# Design review: a minibinder for an NAD(P)-binding domain

The target is an NAD(P)-binding domain-containing protein from Actinomycetes.

Target sequence, possibly a single domain: MTTGLGARLARSLQDRAMVPVGLVRSAGQVPALKEAGVEPVVLDTHSAGLRSVVVSALTGASAVVLAAGTGTGPGSLGGATAAASPAALLSGAAERTGVRRFVLVSALLPGDAQRAALGDDLPAYLREKADAERVVRERDLDWTVLRPGTLEEAAPTGRILLRSGADPRPEGGIGRADLAATVTEALTAPRTVHRTLAVSAGPDDISRALADLRS

Starting binder: MSSNAGVLRLFELLEDPGVEYLGSEEYFDPKYDSWVYVFKFRRGDKILYQIIYAEDFTFIVKER

The two are predicted to dock like this:
């Protein structure tokens, strides 16, 4: 959260006068989050009260941004409270609290045919990323699923390539700064609601690409 | 930091008919509040590993 894509998103949100609240499992992250201007909320993922803390944190919020994580390992956000995954926990809490805007940053996934062919041999990591998309799409939320290409350390260009449709795939990599800007723009881009979009580096201005998105 | 190059190599290993997937382990790195995934494969007599560092996060967004 204080490095990589999360750090760039926190900066991008702050540049838009938004206040990022970071949900973390380790109190050791609190000093770095505060220094980065991120309001920390430390979760005990083994607590029976986990869901209530998440619901409380969502009170008064305008959106959730989730990069898919594990749902099953030690320290998962789904821990002891019956929520199976971070996607299930956060999207359920968003639905319950009326926080409708929900952006899922998904992962680079194998294509649908390859996932079907692998079946039970699909590594749990990839299955959990794909399941997060399904869980979020099933909610009564103003959700967007972003499938970024390979993340790179590149200077921001302000430009992307979007692909839409049933199973869109990114056409190449994307710089972390440009992806963060895309997520930030998507939060207030109504044409991204209920869309699954593949995002890669490309020729189109971020704001215009999202604003001009067609059905 | 090249976690996504690691994901591309993971796909190559999963698709390679000469490579057998042996499973994965995961552990939590509290320094980065994030998971590390270690995928294990066999190619002939050699054991191969692919490591993926997740860039997972959760932000709740509030406005002023």
């Amino acid at each position: 959260m204080t490095t990589g894509l999360g750090a760039r998103l926190a900066r991008s949100l702050q540049d838009r006068a938004m206040v990022p609240v970071g949900l973390v499992r380790s109190a050791g992250q609190v000093p770095a989050l505060k220094e980065a201007g991120v309001e920390p909320v430390v979760l005990d993922t083994h607590s029976a009260g986990l869901r209530s803390v998440v619901v409380s944190a969502l009170t008064g919020a305008s959106a959730v941004v989730l990069a898919a994580g594990t749902g099953t390992g030690p320290g998962s956000l789904g821990g002891a409270t019956a929520a199976a995954s971070p996607a299930a926990l956060l999207s359920g809490a968003a639905e319950r609290t009326g926080v409708r805007r929900f952006v899922l940053v998904s992962a680079l996934l194998p294509g649908d045919a390859q996932r079907a062919a692998l079946g039970d041999d699909l590594p749990a990591y990839l299955r959990e990323k794909a399941d997060a998309e399904r869980v979020v799409r099933e909610r009564d939320l103003d959700w967007t699923v972003l499938r970024p290409g390979t993340l790179e350390e590149a200077a921001p260009t302000g430009r992307i390539l979007l692909r839409s449709g049933a199973d869109p795939r990114p056409e190449g990599g994307i710089g972390r700064a440009d992806l963060a800007a895309t997520v930030t723009e998507a939060l207030t881009a109504p044409r991204t609601v209920h869309r699954t979009l593949a995002v890669s580096a490309g020729p189109d201005d971020i704001s215009r690409a999202l604003a001009d998105l067609r059905s | 930091m090249s976690s996504n190059a690691g994901v591309l190599r993971l796909f190559e290993l999963l698709e390679d008919p000469g490579v057998e997937y042996l499973g994965s382990e995961e552990y939590f790195d509290p320094k980065y509040d994030s998971w590390v995934y270690v995928f294990k494969f066999r190619r002939g007599d050699k054991i191969l590993y692919q490591i993926i560092y997740a860039e997972d996060f959760t932000f709740i967004v509030k406005e002023r």

All structures and binding outcomes here are computed, and none is measured.

## The binder's first strand and the loop before its fourth

Round 1 tries Glu26Arg, which is predicted to bind about as well as the start. Binder Glu26 only grazes target Thr72, while arginine forms a salt bridge with target Glu128. The new charge pair brings no net gain, and the starting design remains the current lead.

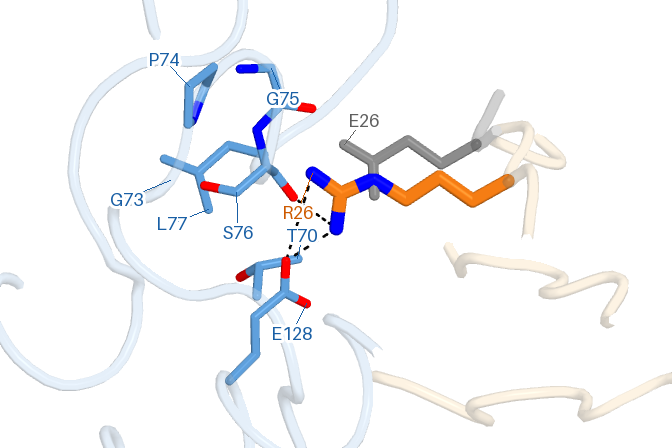
Glu26Arg near target Thr70 and Glu128, with the old side chain gray, the new one orange and target residues blue. Only one of the repeated predictions is pictured each time, with dashes for its possible hydrogen bonds; the discussion ignores those that don't recur across predictions.

In round 2, Glu55Asp/Phe57Trp is computed to be neutral and is not kept. The shorter loop residue Asp55 loses a salt bridge to target Arg176 and a hydrogen bond to the target's Leu5 backbone. On the fourth strand, Trp57 retains backbone pairing with target Ala67. New hydrogen bonds from binder Ser3 and Asn4 may offset the losses.

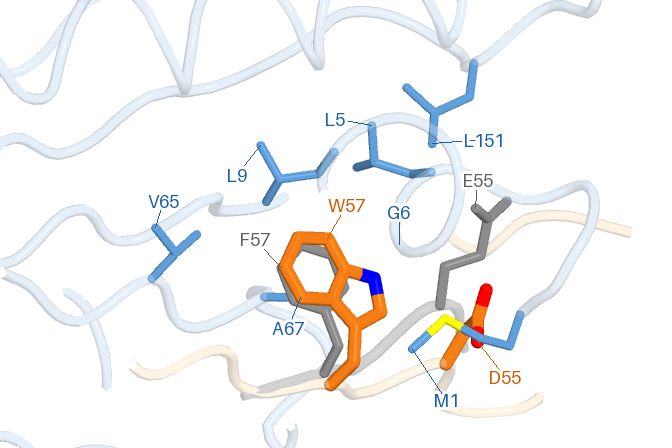
Glu55Asp/Phe57Trp with target Leu5, Leu9, Val65 and Ala67.

## The helix and the loops

Round 3 brings Val7Gln/Phe11Ile/Tyr32Leu/Ala54Ser, which is predicted to bind better and becomes the current lead. In the binder's helix, Val7 simply rests against target Leu108. Glutamine keeps that contact and adds hydrogen bonds to the target's Leu108 backbone, Tyr125 and, through its own backbone, Thr150. Ile11 covers the same hydrophobic patch as phenylalanine, while loop residues Leu32 and Ser54 make little or no contact. Gln7 is a plausible contributor, but no replacement is isolated.

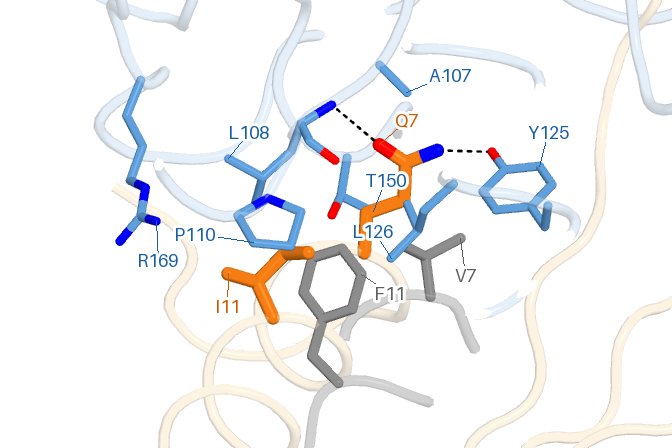
Val7Gln/Phe11Ile with target Leu108, Pro110, Tyr125 and Thr150.

With Glu26Leu/Asp33Val/Trp35Leu/Glu55Tyr, the round 4 design is expected to be a much weaker binder and is dropped. Leu26 cannot make glutamate's hydrogen bond to target Thr72. Tyr55 lies against target Leu5, Ala67 and Leu151 but gives up the Arg176 salt bridge and Leu5 hydrogen bond. On the binder's second strand, Val33 has no stable partner and Leu35 touches target Gly73 and Pro74. The new nonpolar contacts apparently fail to repay the lost polar ones.

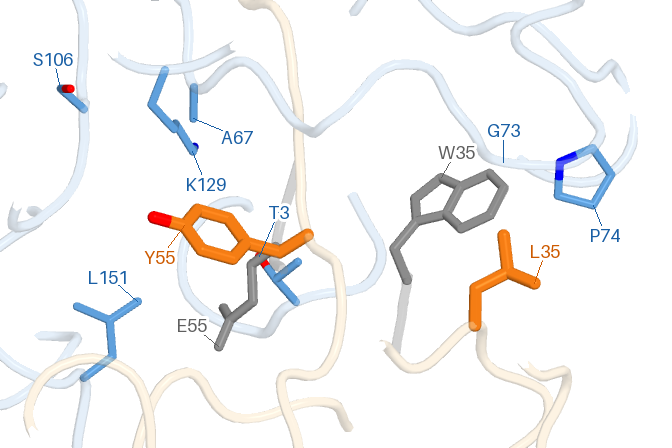
Trp35Leu/Glu55Tyr with target Ala67, Gly73, Pro74 and Leu151.

## The fourth strand and its surroundings

Round 5, Glu26Trp/Glu55Asp/Asp56Pro/Phe57Leu, is computed to be unfavorable and is set aside. Asp55 reaches target Arg176 this time, but Trp26 finds no lasting contact and Pro56 loses the hydrogen bond to the target's Gly69 backbone. Leu57 keeps its backbone pairing while no longer nestling against target Gly6 and Ala67. Thinner packing and lost hydrogen bonds could both contribute.

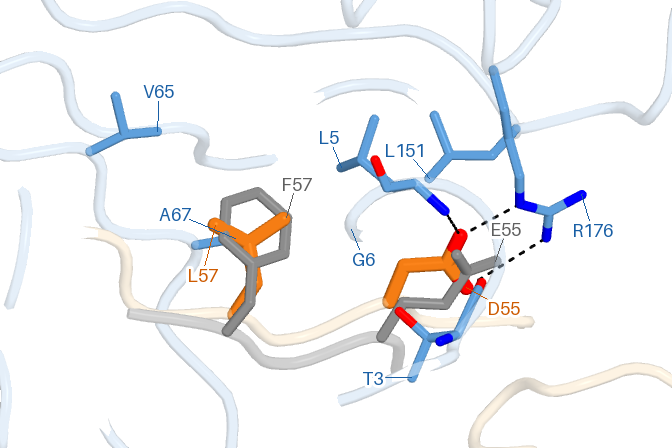
Glu55Asp/Phe57Leu with target Leu5, Val65, Ala67 and Arg176.

Lys62Phe/Arg64Leu, in round 6, is predicted to diminish binding, so the current lead stands. At the binder's C-terminal end, Phe62 preserves lysine's contacts with target Val19, Val21 and Ala61, and Leu64 sits more closely than arginine against target Ala17 and Val19. Farther away, binder Tyr37 and Asp56 lose hydrogen bonds to target Thr70 and Gly69, which suggests an indirect cost.

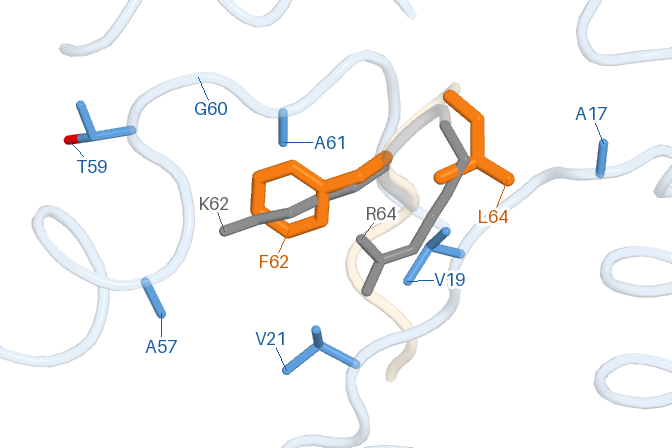
Lys62Phe/Arg64Leu with target Ala17, Val19, Val21 and Ala61.

Round 7 tests Leu8Ile/Glu55Arg, which is inferior by the score and is discarded. Either side chain at helix position 8 touches target Leu108. Arg55, however, loses glutamate's bonds to target Arg176 and Leu5, and binder Gln7 loses its bond to the target's Leu108 backbone. A positive charge is probably a poor match for the neighborhood of target Arg176.

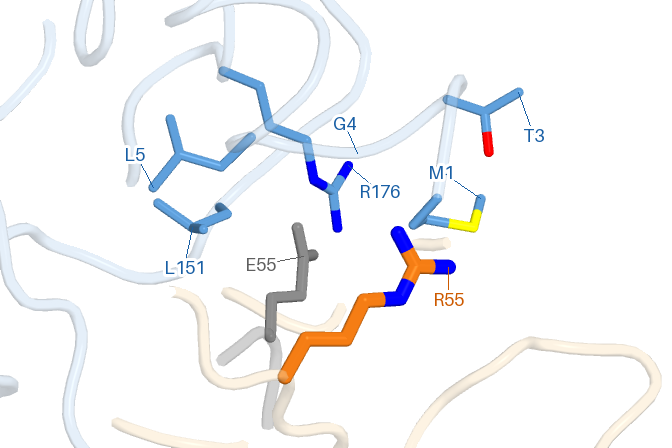
Glu55Arg with target Met1, Thr3, Leu5 and Arg176.

In round 8, Ile11Val/Tyr37Gln/Phe39Leu/Ile60Leu is predicted to bind worse and is not adopted. Leu60 adds packing against target Val21 and Val64, but the smaller Val11 no longer reaches target Leu126. On the second strand, binder positions 37 and 39 both lose contact with target Tyr125. Removing their aromatic rings may cost more than Leu60 recovers.

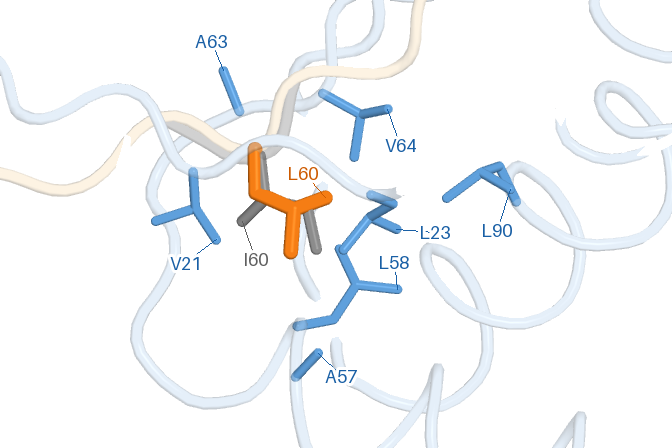
Ile60Leu with target Val21, Leu23, Leu58 and Val64.

Round 9 makes Gln7Phe/Glu15Asn/Glu55Asp/Lys62Arg, a set computed to be unfavorable that leaves the current lead in place. Arg62 gains hydrogen bonds to the backbone of target Ala57 and Thr59. Meanwhile Phe7 forfeits glutamine's hydrogen bonds, and Asn15 and Asp55 lose salt bridges to target Arg169 and Arg176. The binder also shifts on the target, making individual effects hard to separate.

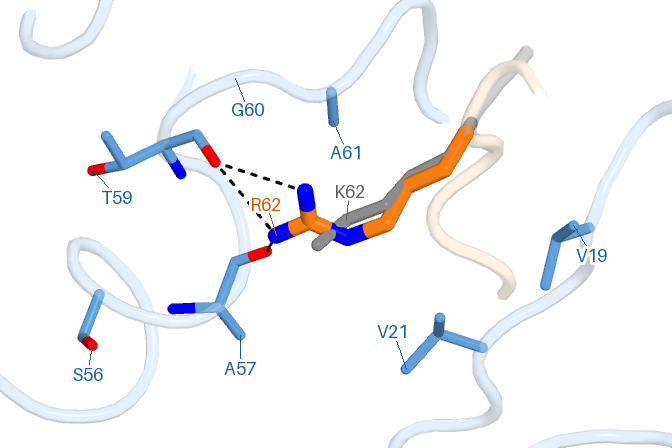
Lys62Arg with target Val19, Ala57, Thr59 and Ala61.

## Across the sheet and helix

The single replacement Gln50Val, in round 10, is predicted to boost binding and joins the current lead. Neither residue at this third-strand position makes lasting contact with the target, so direct contacts do not explain the result. Valine is β-branched and suits strands, and may help settle the binder's sheet. Elsewhere, binder Leu10 gains contact with target Tyr125, while binder Glu15 loses its salt bridge.

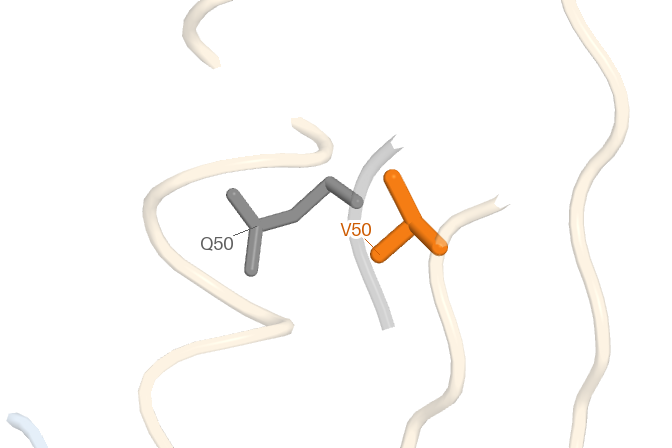
Gln50Val, with no target residue near enough to be drawn.

Round 11 introduces Glu15Ala/Phe59Gln, which is superior by the score and is carried forward. Helix residue Ala15 only brushes target Gln114, where glutamate made fuller contact. On the fourth strand, Gln59 gives up some of the ring's packing but stays against target Met1, Leu9 and Ala10, keeps its pairing with Val65, and hydrogen-bonds to the Gly6 and Ala10 backbones. An amide may suit this largely nonpolar site by satisfying backbone groups, though the two replacements are not separated.

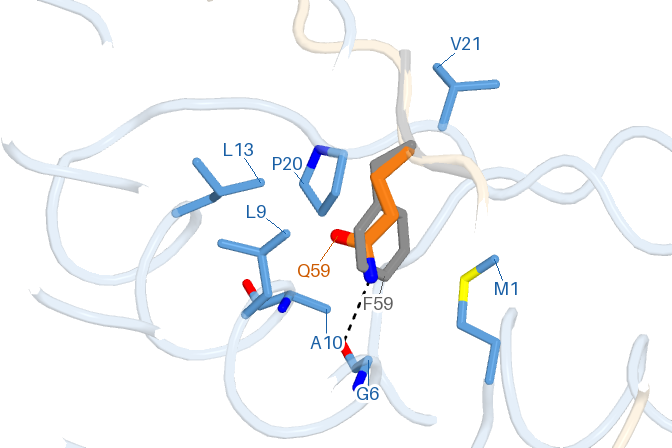
Phe59Gln with target Met1, Gly6, Leu9 and Ala10.

For round 12, Leu8Ile/Leu10Phe/Asp33Tyr/Ile60Glu is predicted to bind far worse and is dropped. The binder cannot be placed reliably, so its new contacts are unknown. In the current lead, Ile60 sits among target Leu23, Ala57 and Leu58, and Asp33 hydrogen-bonds to target Arg25 and Ser26. Putting a charge in the first site or a bulky ring in the second could be disruptive, as could the helix replacements.

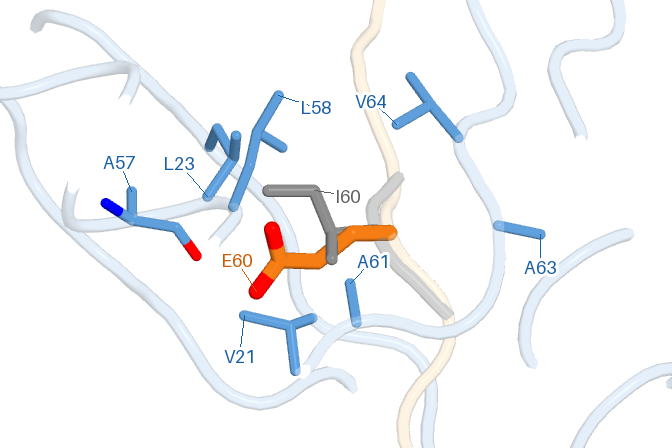
Ile60Glu with target Val21, Leu23, Ala57 and Leu58.

Gln7Ile/Ile11Phe/Trp35Glu/Lys62Glu, in round 13, is computed to be strongly unfavorable and is not kept. Binder Trp35 spreads over the target's Gly69 to Ser76 loop, and glutamate trades that broad contact for a salt bridge to target Arg25. Ile7 loses the hydrogen bond to target Leu108, Phe11 leaves that residue for target Gln114 and Leu126, and Glu62 keeps lysine's contacts. The losses at binder positions 7 and 35 are plausible causes.

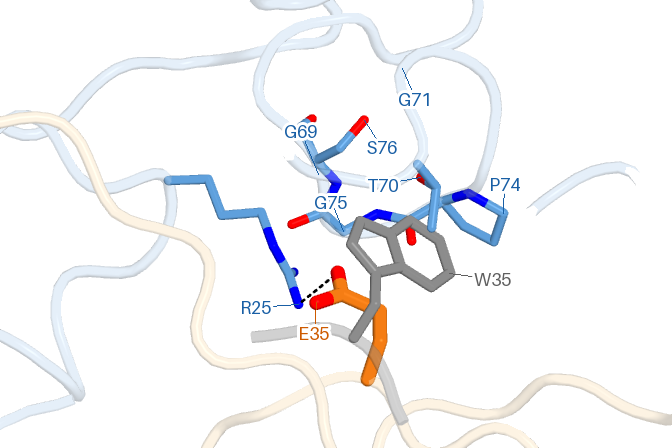
Trp35Glu with target Arg25, Gly69, Thr70 and Ser76.

Round 14, Pro30Glu/Gln59Tyr, is expected to give a weaker binder, and the current lead holds. Loop residue Glu30 loses proline's backbone hydrogen bond to target Ser26. Tyr59 packs more widely than glutamine and still bonds to target Gly6, but no longer to Ala10. This fits a preference for glutamine over either aromatic residue, although the loop change may also matter.

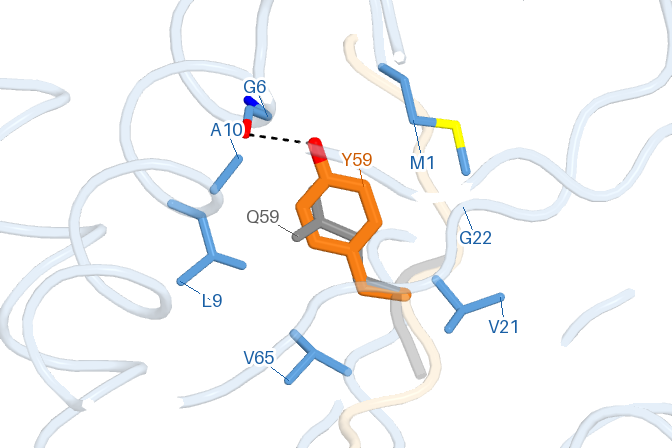
Gln59Tyr with target Gly6, Ala10, Gly22 and Val65.

In round 15, Glu26Lys/Asp33Asn is predicted to diminish binding and is set aside. Lys26 exchanges contact with target Gly71 for hydrogen bonds to Thr70. Asn33, although close to aspartate in size, loses the whole network with target Val24, Arg25, Ser26 and Gln29. The charged carboxylate may be the better acceptor for this target loop.

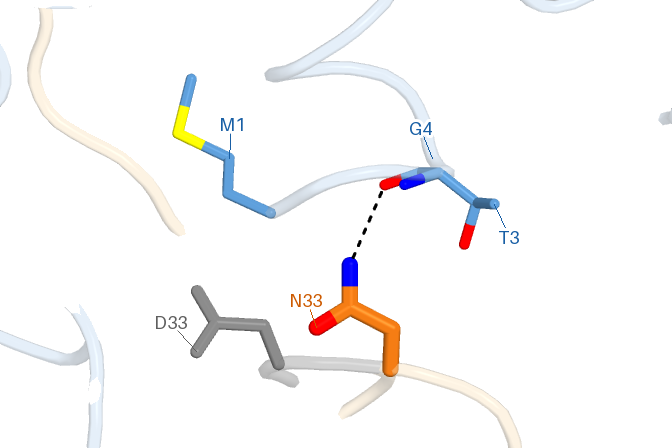
Asp33Asn near target Met1, Thr3 and Gly4, with the old binder laid onto the new pose.

## The binder's N-terminal region

Round 16 tests Gln7Trp alone, and it is far inferior by the score, so Gln7 stays. The indole touches target Ala107, Leu108, Tyr125 and Leu126 but lacks glutamine's bond to the Leu108 backbone. Binder Leu10 loses contact with target Tyr125, and binder Asn4 its backbone pairing with target Leu151. The large ring seems to displace useful contacts as well as removing a polar anchor.

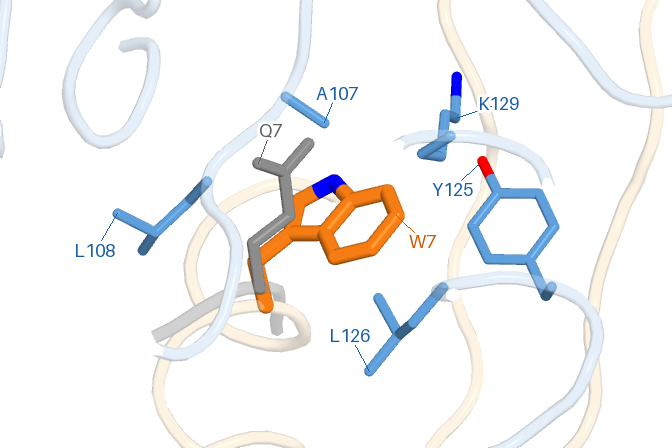
Gln7Trp with target Ala107, Leu108, Tyr125 and Leu126.

Ser3Leu, in round 17, is predicted to bind worse and is not adopted. In the binder's N-terminal loop, serine skims target Thr150 to Glu152 and Arg176, whereas leucine finds no stable partner. Binder Asn4 again loses its pairing with target Leu151, suggesting that leucine unsettles the loop.

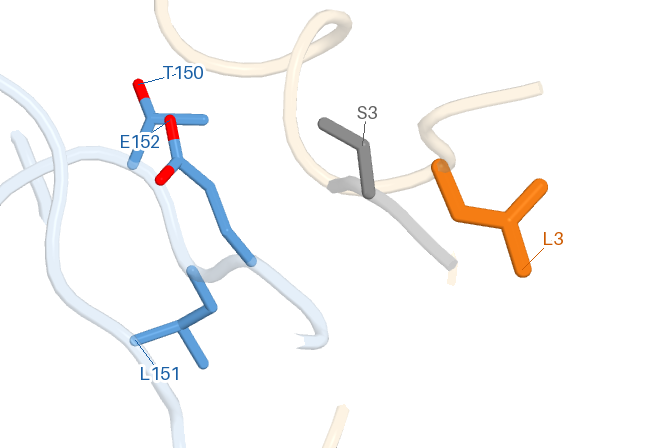
Ser3Leu with target Thr150, Leu151 and Glu152.

## The whole interface

The best design is that of round 11, predicted to bind far better than the start. It carries Val7Gln/Phe11Ile/Glu15Ala/Tyr32Leu/Gln50Val/Ala54Ser/Phe59Gln, and its interface is modelled with confidence.

Final binder: MSSNAGQLRLIELLADPGVEYLGSEEYFDPKLDSWVYVFKFRRGDKILYVIIYSEDFTQIVKER

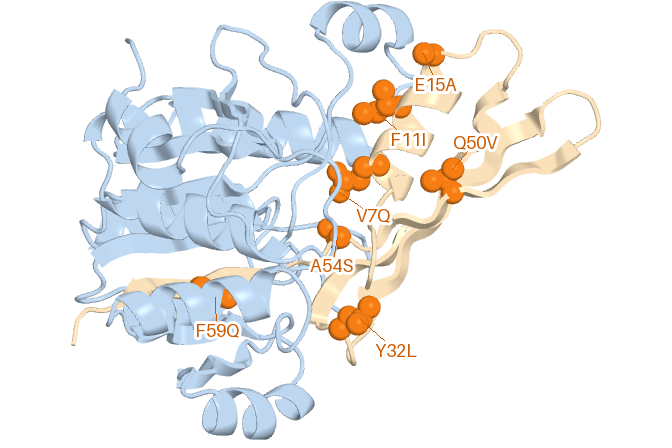
The final complex, with the target pale blue, the binder pale orange and side chains that differ from the start as orange spheres.

The predictions favor a binder whose fourth strand, residues 57 to 62, pairs with target backbone on both sides. Hydrophobic Phe57, Ile60 and Val61 fill nonpolar sites, while Gln59 combines packing with hydrogen bonding. In the helix, they favor glutamine at 7, bonded to the target's Leu108 backbone, with aliphatic residues at 8, 10 and 11. Away from the contact surface, valine is preferred to glutamine at binder position 50, and near the N-terminus serine is preferred to leucine at 3.

With less certainty, because these replacements come in groups, the predictions favor aromatic residues at binder positions 35, 37 and 39, facing the target's glycine-rich loop and Tyr125, and aspartate at 33 beside target Arg25 and Ser26. Glutamate at 55 suits target Arg176, although one design loses that bridge at no net cost.

The changes to avoid are a bulky ring at binder position 7 and, more tentatively, a positive charge at 55 or an acid at 35 or 60. In these models, extra hydrophobic contact seldom makes up for a lost hydrogen bond to the target's backbone.